The target is the uncharacterized protein AF_2093 from Archaeoglobus fulgidus.

Target sequence: MDVEIVEELSKMLAGRKAVTEEEIRRKAIRCALKIMGARLVGIDAELIEDVTCSLIDCPITLKSLHFSEKVKIGDVLFYHPHVIKPEKEDFEQAYFEYKQSKKFLDAFDIMREVTDRFFEGYEAEGRYMRKYTKDGRNYYAFFSTIDDTFEDVDIHLRMVDEVDGDYVVIVPTENELNPFLKFFKQYSEDAKRAGLKIWVVNPDEKTIDPFIGYPKDFRLLKGFKN

Starting antibody Fv, numbered sequentially along each chain: VH: EVQLVESGGGLVKPGGSLRLSCAASGFTFRYYWMSWVRQAPGKGLEWVGRIKTKEDGGTTDYAAPVKGRFTISRDDSKNTLYLQMNSLKTEDTAVYYCTRSYDMSKGFPLDYWGQGTLVTVSS VL: DIVMTQSPDSLAVSLGERATINCKSSQSVLYSNDELNYLAWYQQKPGQPPKLLMQWASELEIGVPDRFSGSGSGAEFTLTISSLQAEDVAIYYCQQYYSTYTFGGGTKVEIK

Folding the sequences together gives this model.
């Protein structure tokens, strides 16, 4: 299980000469979703830590990338493979990914708080995939970004059919609308047809709004007004 | 290939205004802080100001001699940096360079420069 | 503002000889958190824009010949051209990027 996720993550990071722990963690969550699907709910927090550490500290497979060397630039800690000296462009790419990853990770606890409030009265379980249960009804919430959701759309479309209940992707606001418009233009009809929901949390105002799809339970609709 | 091409330079009288443009290509413009640097004829390099990325709030910083007179803006949809120069003085006569730095406050220097455009402020 | 002072203003060196340029900042440009010196060197050939030669005081940019080297830390820095070539005739600027940007006054290097 950990090995499959580590190997998939290594494929995702193939050719990279510099990365950050934040990028590894963000991408580990995505790989875990791909490999485990709904099974992620019960075991996700410790699993993500173990996978992240395996690329930096304790490799668990010979096929794994191992970013064993450290370089600090400004306030950011970068990792790179032992015999590879990254160039400026490698650090620029790693810093771009770091900013995206840090934005997601910093917003994550707030997104969970807002989503928990939206599902007030439901039992909640899981961290990165969070299951909300009330009266036999289940909602599976996966926390991501709109850009990552665009790249992972096929996985999310599959999850709609895989879960026993409703599936929703929770993403934070962006500084620009372009990523949302890009998703809407290319995938909104496929998402609506399949029943995929994407809701947007503003971390500063602590609001949640539908981008694609509404809950089937009409009693939840008033939660969007806050 | 990274390219930065400045335009809009010319002759202007003191107290006048001029708008410079810088067309960027060969890189993802919205990921870079952009700066203007000037060089008076026969003199050294002087930083004029900087605009951060929209993701970082799009804020601007200016050197003291130009603060309040010059305004830097960017249009990420057109990959274009602008410098609006008002209340021009003869000491503003210089070649104006467009240059970039990666969006990291403690990280990387100004790595690519345009060819420059000449601004002459003369009566 | 961090004031950058270069010396000499002008330098004439025979082909194949060593050229040395000094740069002093009014305060340290060493960042304690990463232990890097936020100092860059630029080359400006006649009629051309400046070109970045090195960052962090000594890290050469891609394509810069290894006859160029940088040394120093904190507030005092040196650019060295170990064996001057004809194409190295230029004005050289140091620049701090610790807090916004300031340039040295420049050093003109000529063939003697």
């Amino acid at each position: 299980m950990d090995v499959e996720i580590v190997e998939e993550l290594s494929k995702m990071l193939a050719g990279r000469k510099a990365v950050t722990e934040e990028e590894i963690r963000r991408k580990a969550i995505r790989c875990a979703l791909k490999i485990m699907g709904a099974r992620l709910v019960g075991i996700d927090a410790e699993l993500i830590e173990d996978v992240t550490c395996s690329l930096i500290d304790c490799p668990i497979t010979l096929k794994s990338l191992h970013f064993s060397e450290k370089v600090k630039i400004g306030d950011v800690l970068f990792y790179h493979p032992h015999v590879i000296k990254p160039e400026k462009e490698d650090f620029e790419q790693a810093y771009f990914e770091y900013k995206q990853s840090k934005k997601f990770l910093d917003a994550f606890d707030i997104m969970r708080e807002v989503t928990d409030r939206f599902f007030e009265g439901y039992e909640a379980e899981g961290r990165y995939m969070r299951k909300y249960t009330k009266d036999g009804r289940n909602y599976y919430a996966f926390f991501s970004t709109i850009d990552d959701t665009f790249e992972d759309v096929d996985i999310h479309l599959r999850m709609v059919d895989e879960v026993d209940g409703d599936y929703v992707v929770i993403v934070p606001t962006e500084n620009e609308l372009n990523p949302f418009l890009k998703f809407f233009k290319q995938y909104s009809e496929d998402a609506k047809r399949a029943g995929l929901k994407i809701w947007v949390v503003n971390p500063d105002e602590k609001t949640i709004d539908p981008f694609i799809g509404y809950p089937k339970d009409f009693r939840l609709l008033k939660g969007f007004k806050n | 290939e990274v390219q930065l091409v400045e335009s809009g330079g010319g002759l202007v009288k003191p107290g006048g205004s001029l708008r410079l443009s810088c067309a960027a290509s060969g890189f993802t413009f919205r990921y870079y802080w952009m700066s203007w640097v000037r060089q008076a004829p026969g003199k050294g390099l002087e930083w004029v100001g900087r605009i951060k990325t929209k993701e970082d709030g799009g804020t601007t910083d200016y050197a003291a001699p130009v603060k309040g007179r010059f305004t830097i803006s960017r249009d990420d949809s057109k990959n274009t940096l602008y410098l609006q120069m008002n209340s021009l003085k003869t000491e503003d006569t210089a070649v104006y360079y467009c240059t970039r730095s990666y969006d990291m406050s403690k990280g990387f220097p100004l790595d690519y420069w345009g060819q420059g455009t000449l601004v002459t402020v003369s009566s | 503002d961090i004031v950058m002072t270069q010396s000499p203003d002008s330098l004439a060196v025979s082909l194949g000889e060593r050229a040395t340029i000094n740069c002093k900042s009014s305060q340290s440009v060493l960042y304690s958190n990463d232990e890097l010196n936020y100092l860059a060197w630029y080359q400006q050939k006649p009629g051309q824009p400046p070109k970045l030669l090195m960052q962090w005081a000594s890290e050469l940019e891609i394509g810069v010949p290894d006859r160029f080297s940088g040394s120093g830390s904190g507030a005092e820095f040196t650019l060295t051209i170990s064996s001057l070539q004809a194409e190295d005739v230029a004005i050289y600027y140091c620049q701090q990027y610790y807090s916004t940007y300031t340039f040295g006054g420049g050093t003109k290097v000529e063939i003697k």

Every structure and every effect on binding described here comes from computation, with nothing measured at the bench.

## Mutant 1: VH 104

The first mutant has valine in place of VH Met104, a CDR-H3 residue nestled against target Ile73, Val76, Phe78 and Tyr95. The replacement is predicted to be very harmful, and no reliable binding mode emerges. Valine is also hydrophobic, but its short, branched side chain probably cannot reach across this patch.

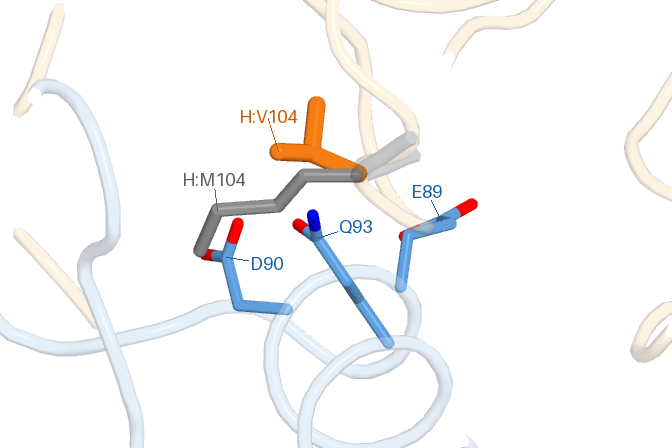
Valine (orange) in place of VH Met104 (gray), with the old binder overlaid on the new pose and target Glu89, Asp90 and Gln93 in blue. Throughout, dashed lines are the polar contacts of just the one model drawn; the text goes by what most predictions agree on, which may be fewer bonds.

## Mutant 2: VH 32 and VL 33

Arginine goes in place of VH Tyr32, which hydrogen-bonds to target Glu92, and glycine in place of VL Asn33, which bonds to target Lys72, Asp75 and the Gly74 backbone. The predicted effect is strongly negative, leaving the antibody's placement uncertain. Glycine cannot supply side-chain hydrogen bonds, though either replacement could be responsible.

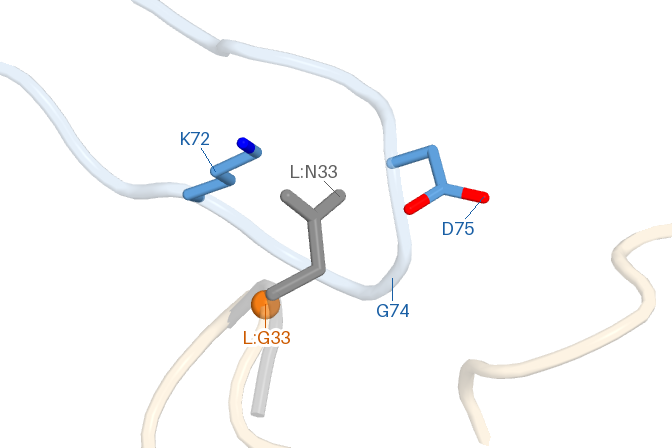
Glycine in place of VL Asn33, with target Lys72, Gly74 and Asp75.

## Mutant 3: VL 34

VL Asp34 lies against target Lys72 and Ile73 and hydrogen-bonds to the Gly74 backbone. Tyrosine in its place is expected to reduce affinity sharply. The modelled complex is unreliable, but a large ring may simply not fit so close to the target. The starting design remains the incumbent.

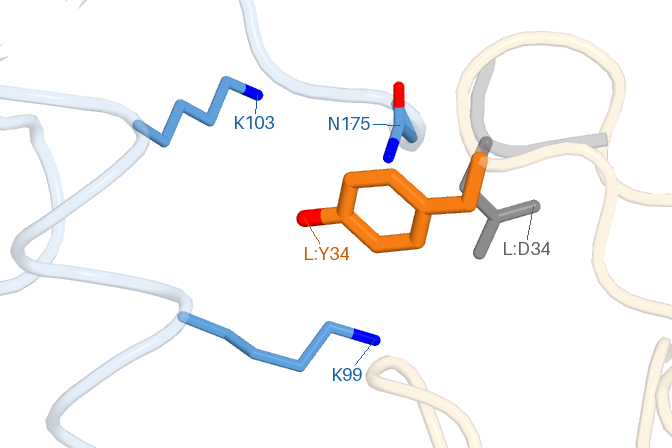
Tyrosine in place of VL Asp34, with the old binder overlaid on the new pose and target Lys99, Lys103 and Asn175.

## Mutant 4: VL 33 and VL 55

This mutant puts serine in place of VL Asn33, the partner of target Lys72, Gly74 and Asp75, and tyrosine in place of VL Gln55, a framework residue that only grazes target Lys88. The pair is predicted to be helpful, and the mutant becomes the incumbent.

VL Ser33 keeps the asparagine's hydrogen bonds and adds a backbone-mediated one to target Lys72, while VL Tyr55 rests against target Lys88. Elsewhere, VH Met104 trades target Val76 and Phe78 for Phe91, and VH Ser105 settles against target Tyr95. A closer loop fit, a ring along the lysine's aliphatic stem, or both could explain the gain.

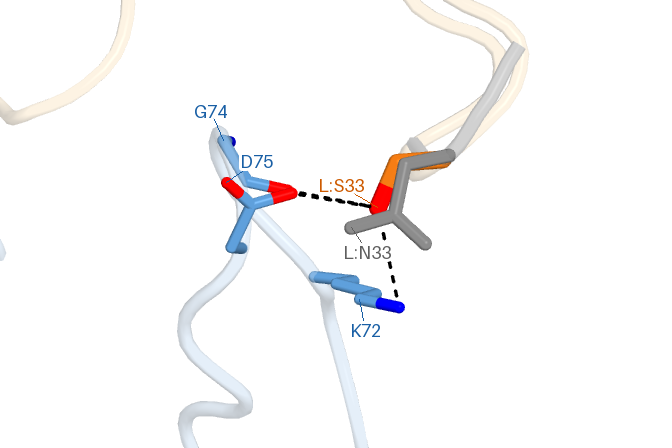
Serine in place of VL Asn33, with target Lys72, Gly74 and Asp75.

## Mutant 5: VH 31 and VL 33

Leucine goes in place of VH Tyr31, which leans on target Phe96, and asparagine returns in place of VL Ser33, which bonds to target Lys72, Gly74 and Asp75. Together they are predicted to be very harmful, with no dependable pose. Losing the serine may matter, but the starting design docks with asparagine, so the contacts do not explain so large a drop.

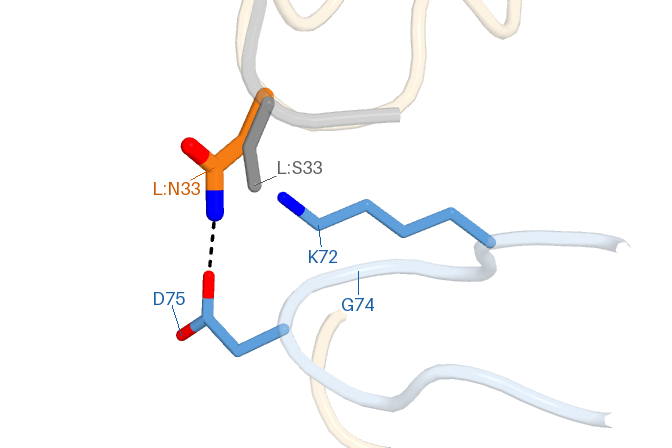
Asparagine in place of VL Ser33, with target Lys72, Gly74 and Asp75.

## Mutant 6: VL 36 and VL 55

Here glutamine stands in place of VL Leu36, which touches target Ile73, and glutamate in place of VL Tyr55, beside target Lys88. The predicted effect is negative.

VL Glu55 forms a salt bridge with target Lys88, but VL Gln36 finds no lasting partner. VH Glu55 also loses its salt bridge to target Lys99, and VH Met104 leaves target Phe91. The new charge pair apparently does not repay these losses.

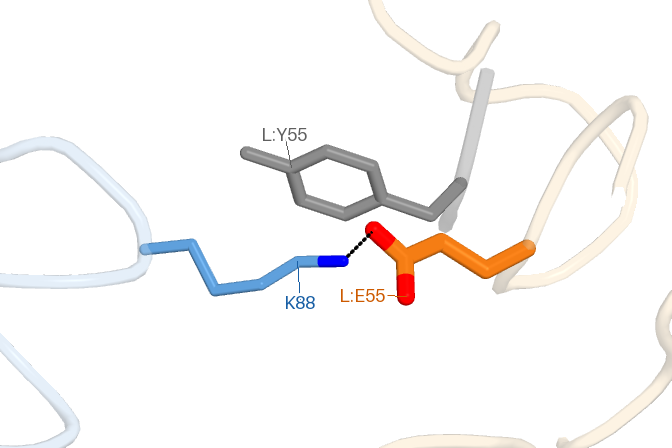
Glutamate in place of VL Tyr55, with target Lys88.

## Mutant 7: VH 106 and VL 33

Leucine in place of VH Lys106, which now just brushes target Gly74, is paired with asparagine in place of VL Ser33, the partner of target Lys72, Gly74 and Asp75. This is expected to reduce affinity greatly, and no convincing complex forms. The asparagine shared with mutant 5 is a suspect, although this leucine is not tested alone.

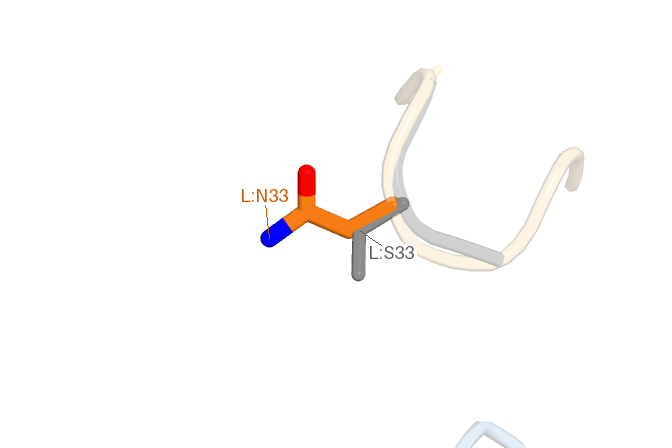
Asparagine in place of VL Ser33, with the old binder overlaid on the new pose.

## Mutant 8: VL 33 and VL 38

Asparagine again goes in place of VL Ser33, now with arginine in place of VL Tyr38. Both outgoing residues hydrogen-bond to the backbone of target Gly74. The combination is predicted to be harmless but no improvement, so the incumbent stays.

The antibody docks differently, however: VL Asn33 skims target Tyr214, and VL Arg38 has no consistent partner. The tie therefore says little about whether the original interface tolerates these residues.

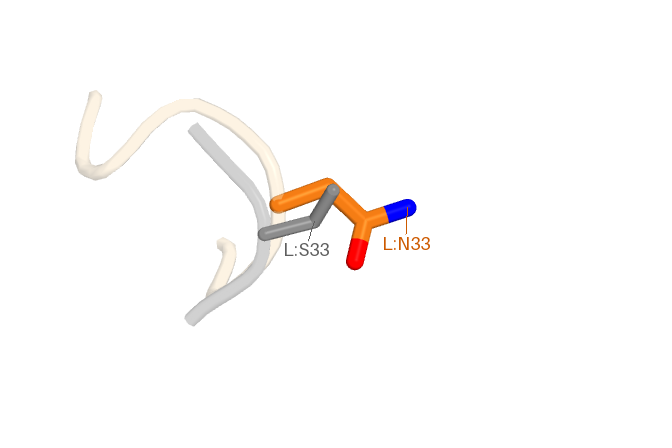
Asparagine in place of VL Ser33, with the old binder superimposed on the new pose.

## Mutant 9: VH 31

The only replacement is leucine in place of VH Tyr31, next to target Phe96. It is expected to enhance affinity and is carried forward.

Leucine keeps the contact with target Phe96, suggesting that this spot needs hydrophobic surface more than a ring or hydroxyl. The loss in mutant 5 thus seems to come from VL Asn33 or from the combination.

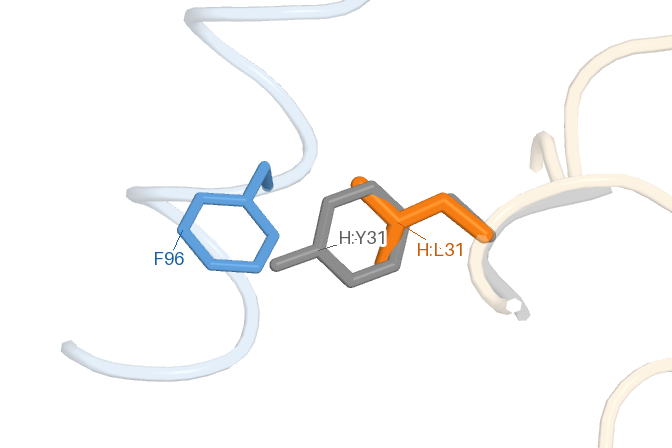
Leucine in place of VH Tyr31, with target Phe96.

## Mutant 10: VH 102 and VH 108

Arginine goes in place of VH Tyr102, which contacts target Glu92 and Tyr95 and bonds to the Glu92 backbone. Glutamate goes in place of VH Phe108, which covers target Lys88 and Glu92. The predicted effect is severely negative, and the docking becomes uncertain. Although the new charges look complementary to this helix, they probably cannot substitute for the broad surfaces of two rings.

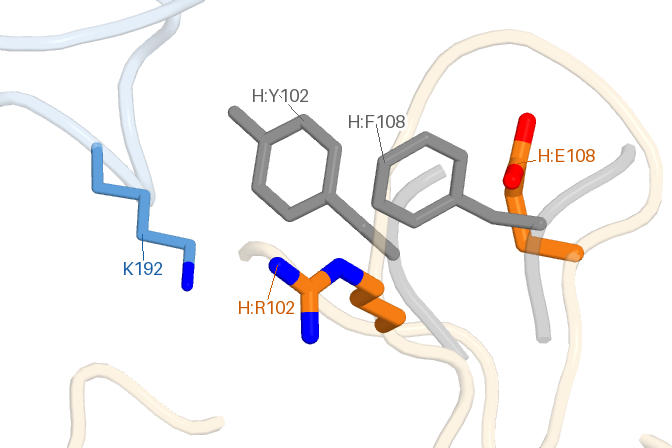
Arginine in place of VH Tyr102 and glutamate in place of VH Phe108, with the old binder overlaid on the new pose and target Lys192.

## Mutant 11: VH 103 and VL 31

This mutant has valine in place of VH Asp103, which salt-bridges target Lys99, and asparagine in place of VL Tyr31, which lies over target Gly74 and Asp75 and hydrogen-bonds to the latter. It is predicted to be highly harmful. There is no trustworthy pose to inspect, but removing a charge pair and a ring plausibly loosens two separate anchors.

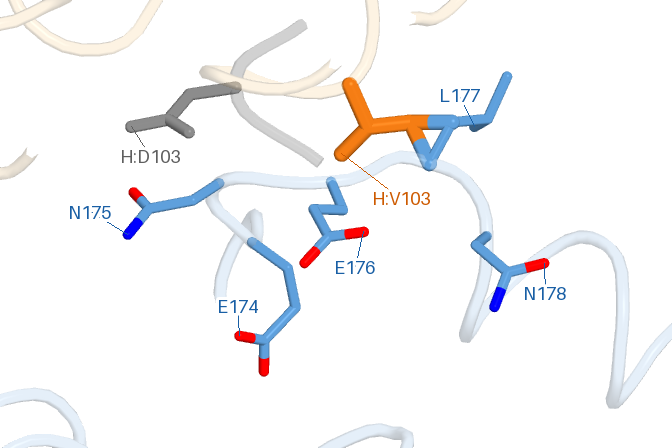
Valine in place of VH Asp103, with the old binder overlaid on the new pose and target Glu174 through Asn178.

## Mutant 12: VH 108 and VL 62

Tryptophan goes in place of VH Phe108, over target Lys88 and Glu92, and lysine in place of VL Ile62, which hardly reaches target Glu87. The predicted effect is strongly positive, and both join the incumbent.

VH Trp108 keeps the old contacts, extends to target Phe91 and hydrogen-bonds to target Glu92, which loses its bond to VH Tyr32. VL Lys62 makes a salt bridge with target Glu87. The larger ring with its NH donor and the new charge pair may both contribute.

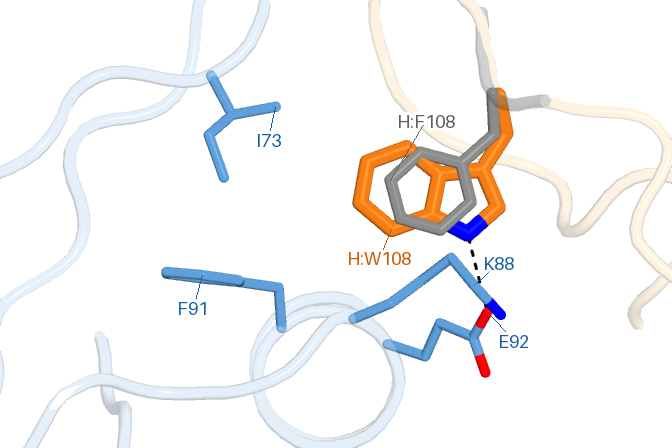
Tryptophan in place of VH Phe108, with target Ile73, Lys88, Phe91 and Glu92.

## Mutant 13: VH 108 and VL 55

Histidine stands in place of VH Trp108, which spans target Lys88, Phe91 and Glu92, and glutamate in place of VL Tyr55, which flanks the same lysine. The pair is expected to reduce affinity substantially.

VH His108 makes only glancing contact, probably because its ring is too small. VL Glu55 salt-bridges target Lys88, but VH Asp111 loses its own bridge to that residue, so one charge pair seems merely to displace another.

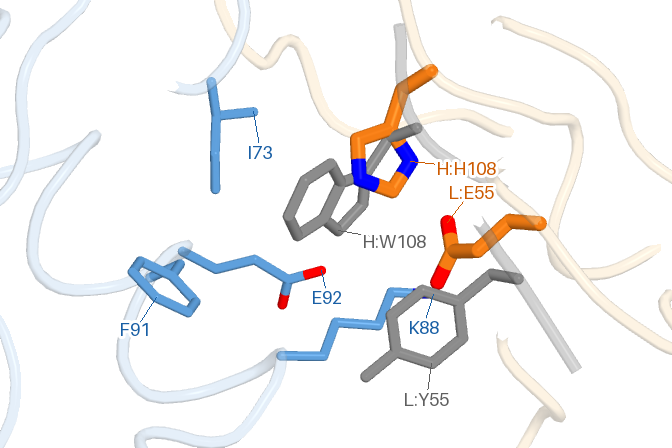
Histidine in place of VH Trp108 and glutamate in place of VL Tyr55, with target Ile73, Lys88, Phe91 and Glu92.

## Mutant 14: VH 32 and VH 105

Histidine goes in place of VH Tyr32, now only marginally in touch with target Glu92. Tyrosine goes in place of VH Ser105, which hydrogen-bonds to the target's Asp75 backbone and both touches and bonds to Tyr95. The mutant is predicted to be harmful.

VH His32 has no stable contact. VH Tyr105 rests on and bonds to target Asp75 but gives up Tyr95, and VL Tyr31 no longer lies against that aspartate. VH Met104 shifts from target Phe91 to Ile73 and Phe78. The added bulk may unsettle its neighbours, though the histidine could also matter.

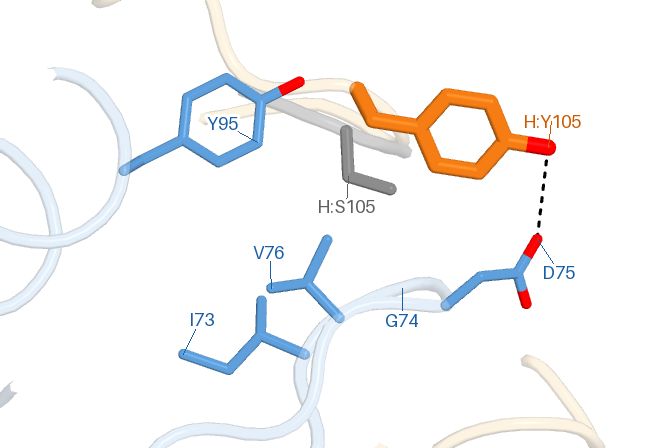
Tyrosine in place of VH Ser105, with target Ile73 through Val76 and Tyr95.

## What the target wants

The best design is mutant 12, predicted to bind far better than the start. It carries VH Leu31 and Trp108 with VL Ser33, Tyr55 and Lys62.

Final sequence: VH: EVQLVESGGGLVKPGGSLRLSCAASGFTFRLYWMSWVRQAPGKGLEWVGRIKTKEDGGTTDYAAPVKGRFTISRDDSKNTLYLQMNSLKTEDTAVYYCTRSYDMSKGWPLDYWGQGTLVTVSS VL: DIVMTQSPDSLAVSLGERATINCKSSQSVLYSSDELNYLAWYQQKPGQPPKLLMYWASELEKGVPDRFSGSGSGAEFTLTISSLQAEDVAIYYCQQYYSTYTFGGGTKVEIK

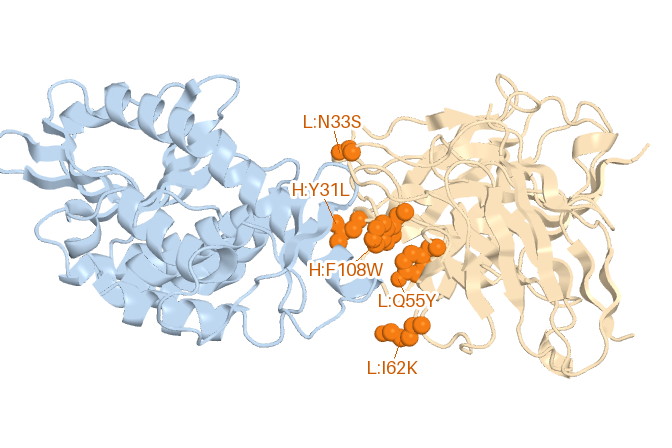
The final complex, with the target pale blue, the binder pale orange and side chains that differ from the start as orange spheres.

Along the target helix from Lys88 to Lys99, the predictions favor large aromatic or hydrophobic side chains. VH Trp108 and Tyr102 cover target Glu92, the tryptophan and VL Tyr55 flank target Lys88, VH Met104 reaches target Phe91 and Tyr95, and VH Leu31 meets target Phe96.

Around that core they favor complementary charges: VH Glu55 and Asp103 for target Lys99, VH Asp111 and VL Glu61 for target Lys88, VL Glu59 for target Lys85, and VL Lys62 for target Glu87.

At target Lys72 to Asp75, the favored arrangement uses small hydrogen-bonding residues (VL Ser33, VL Asp34 and VH Ser105), supported by VL Tyr31 and Tyr38, with VL Leu36 and Trp56 covering target Ile73.

The predictions argue most directly against a short, branched residue at VH 104 and a bulky ring at VL 34. On the weaker evidence of paired replacements, they also disfavor enlarging VH Ser105, giving up VL Ser33, and exchanging the rings on the helix for smaller or charged residues, even when a salt bridge results.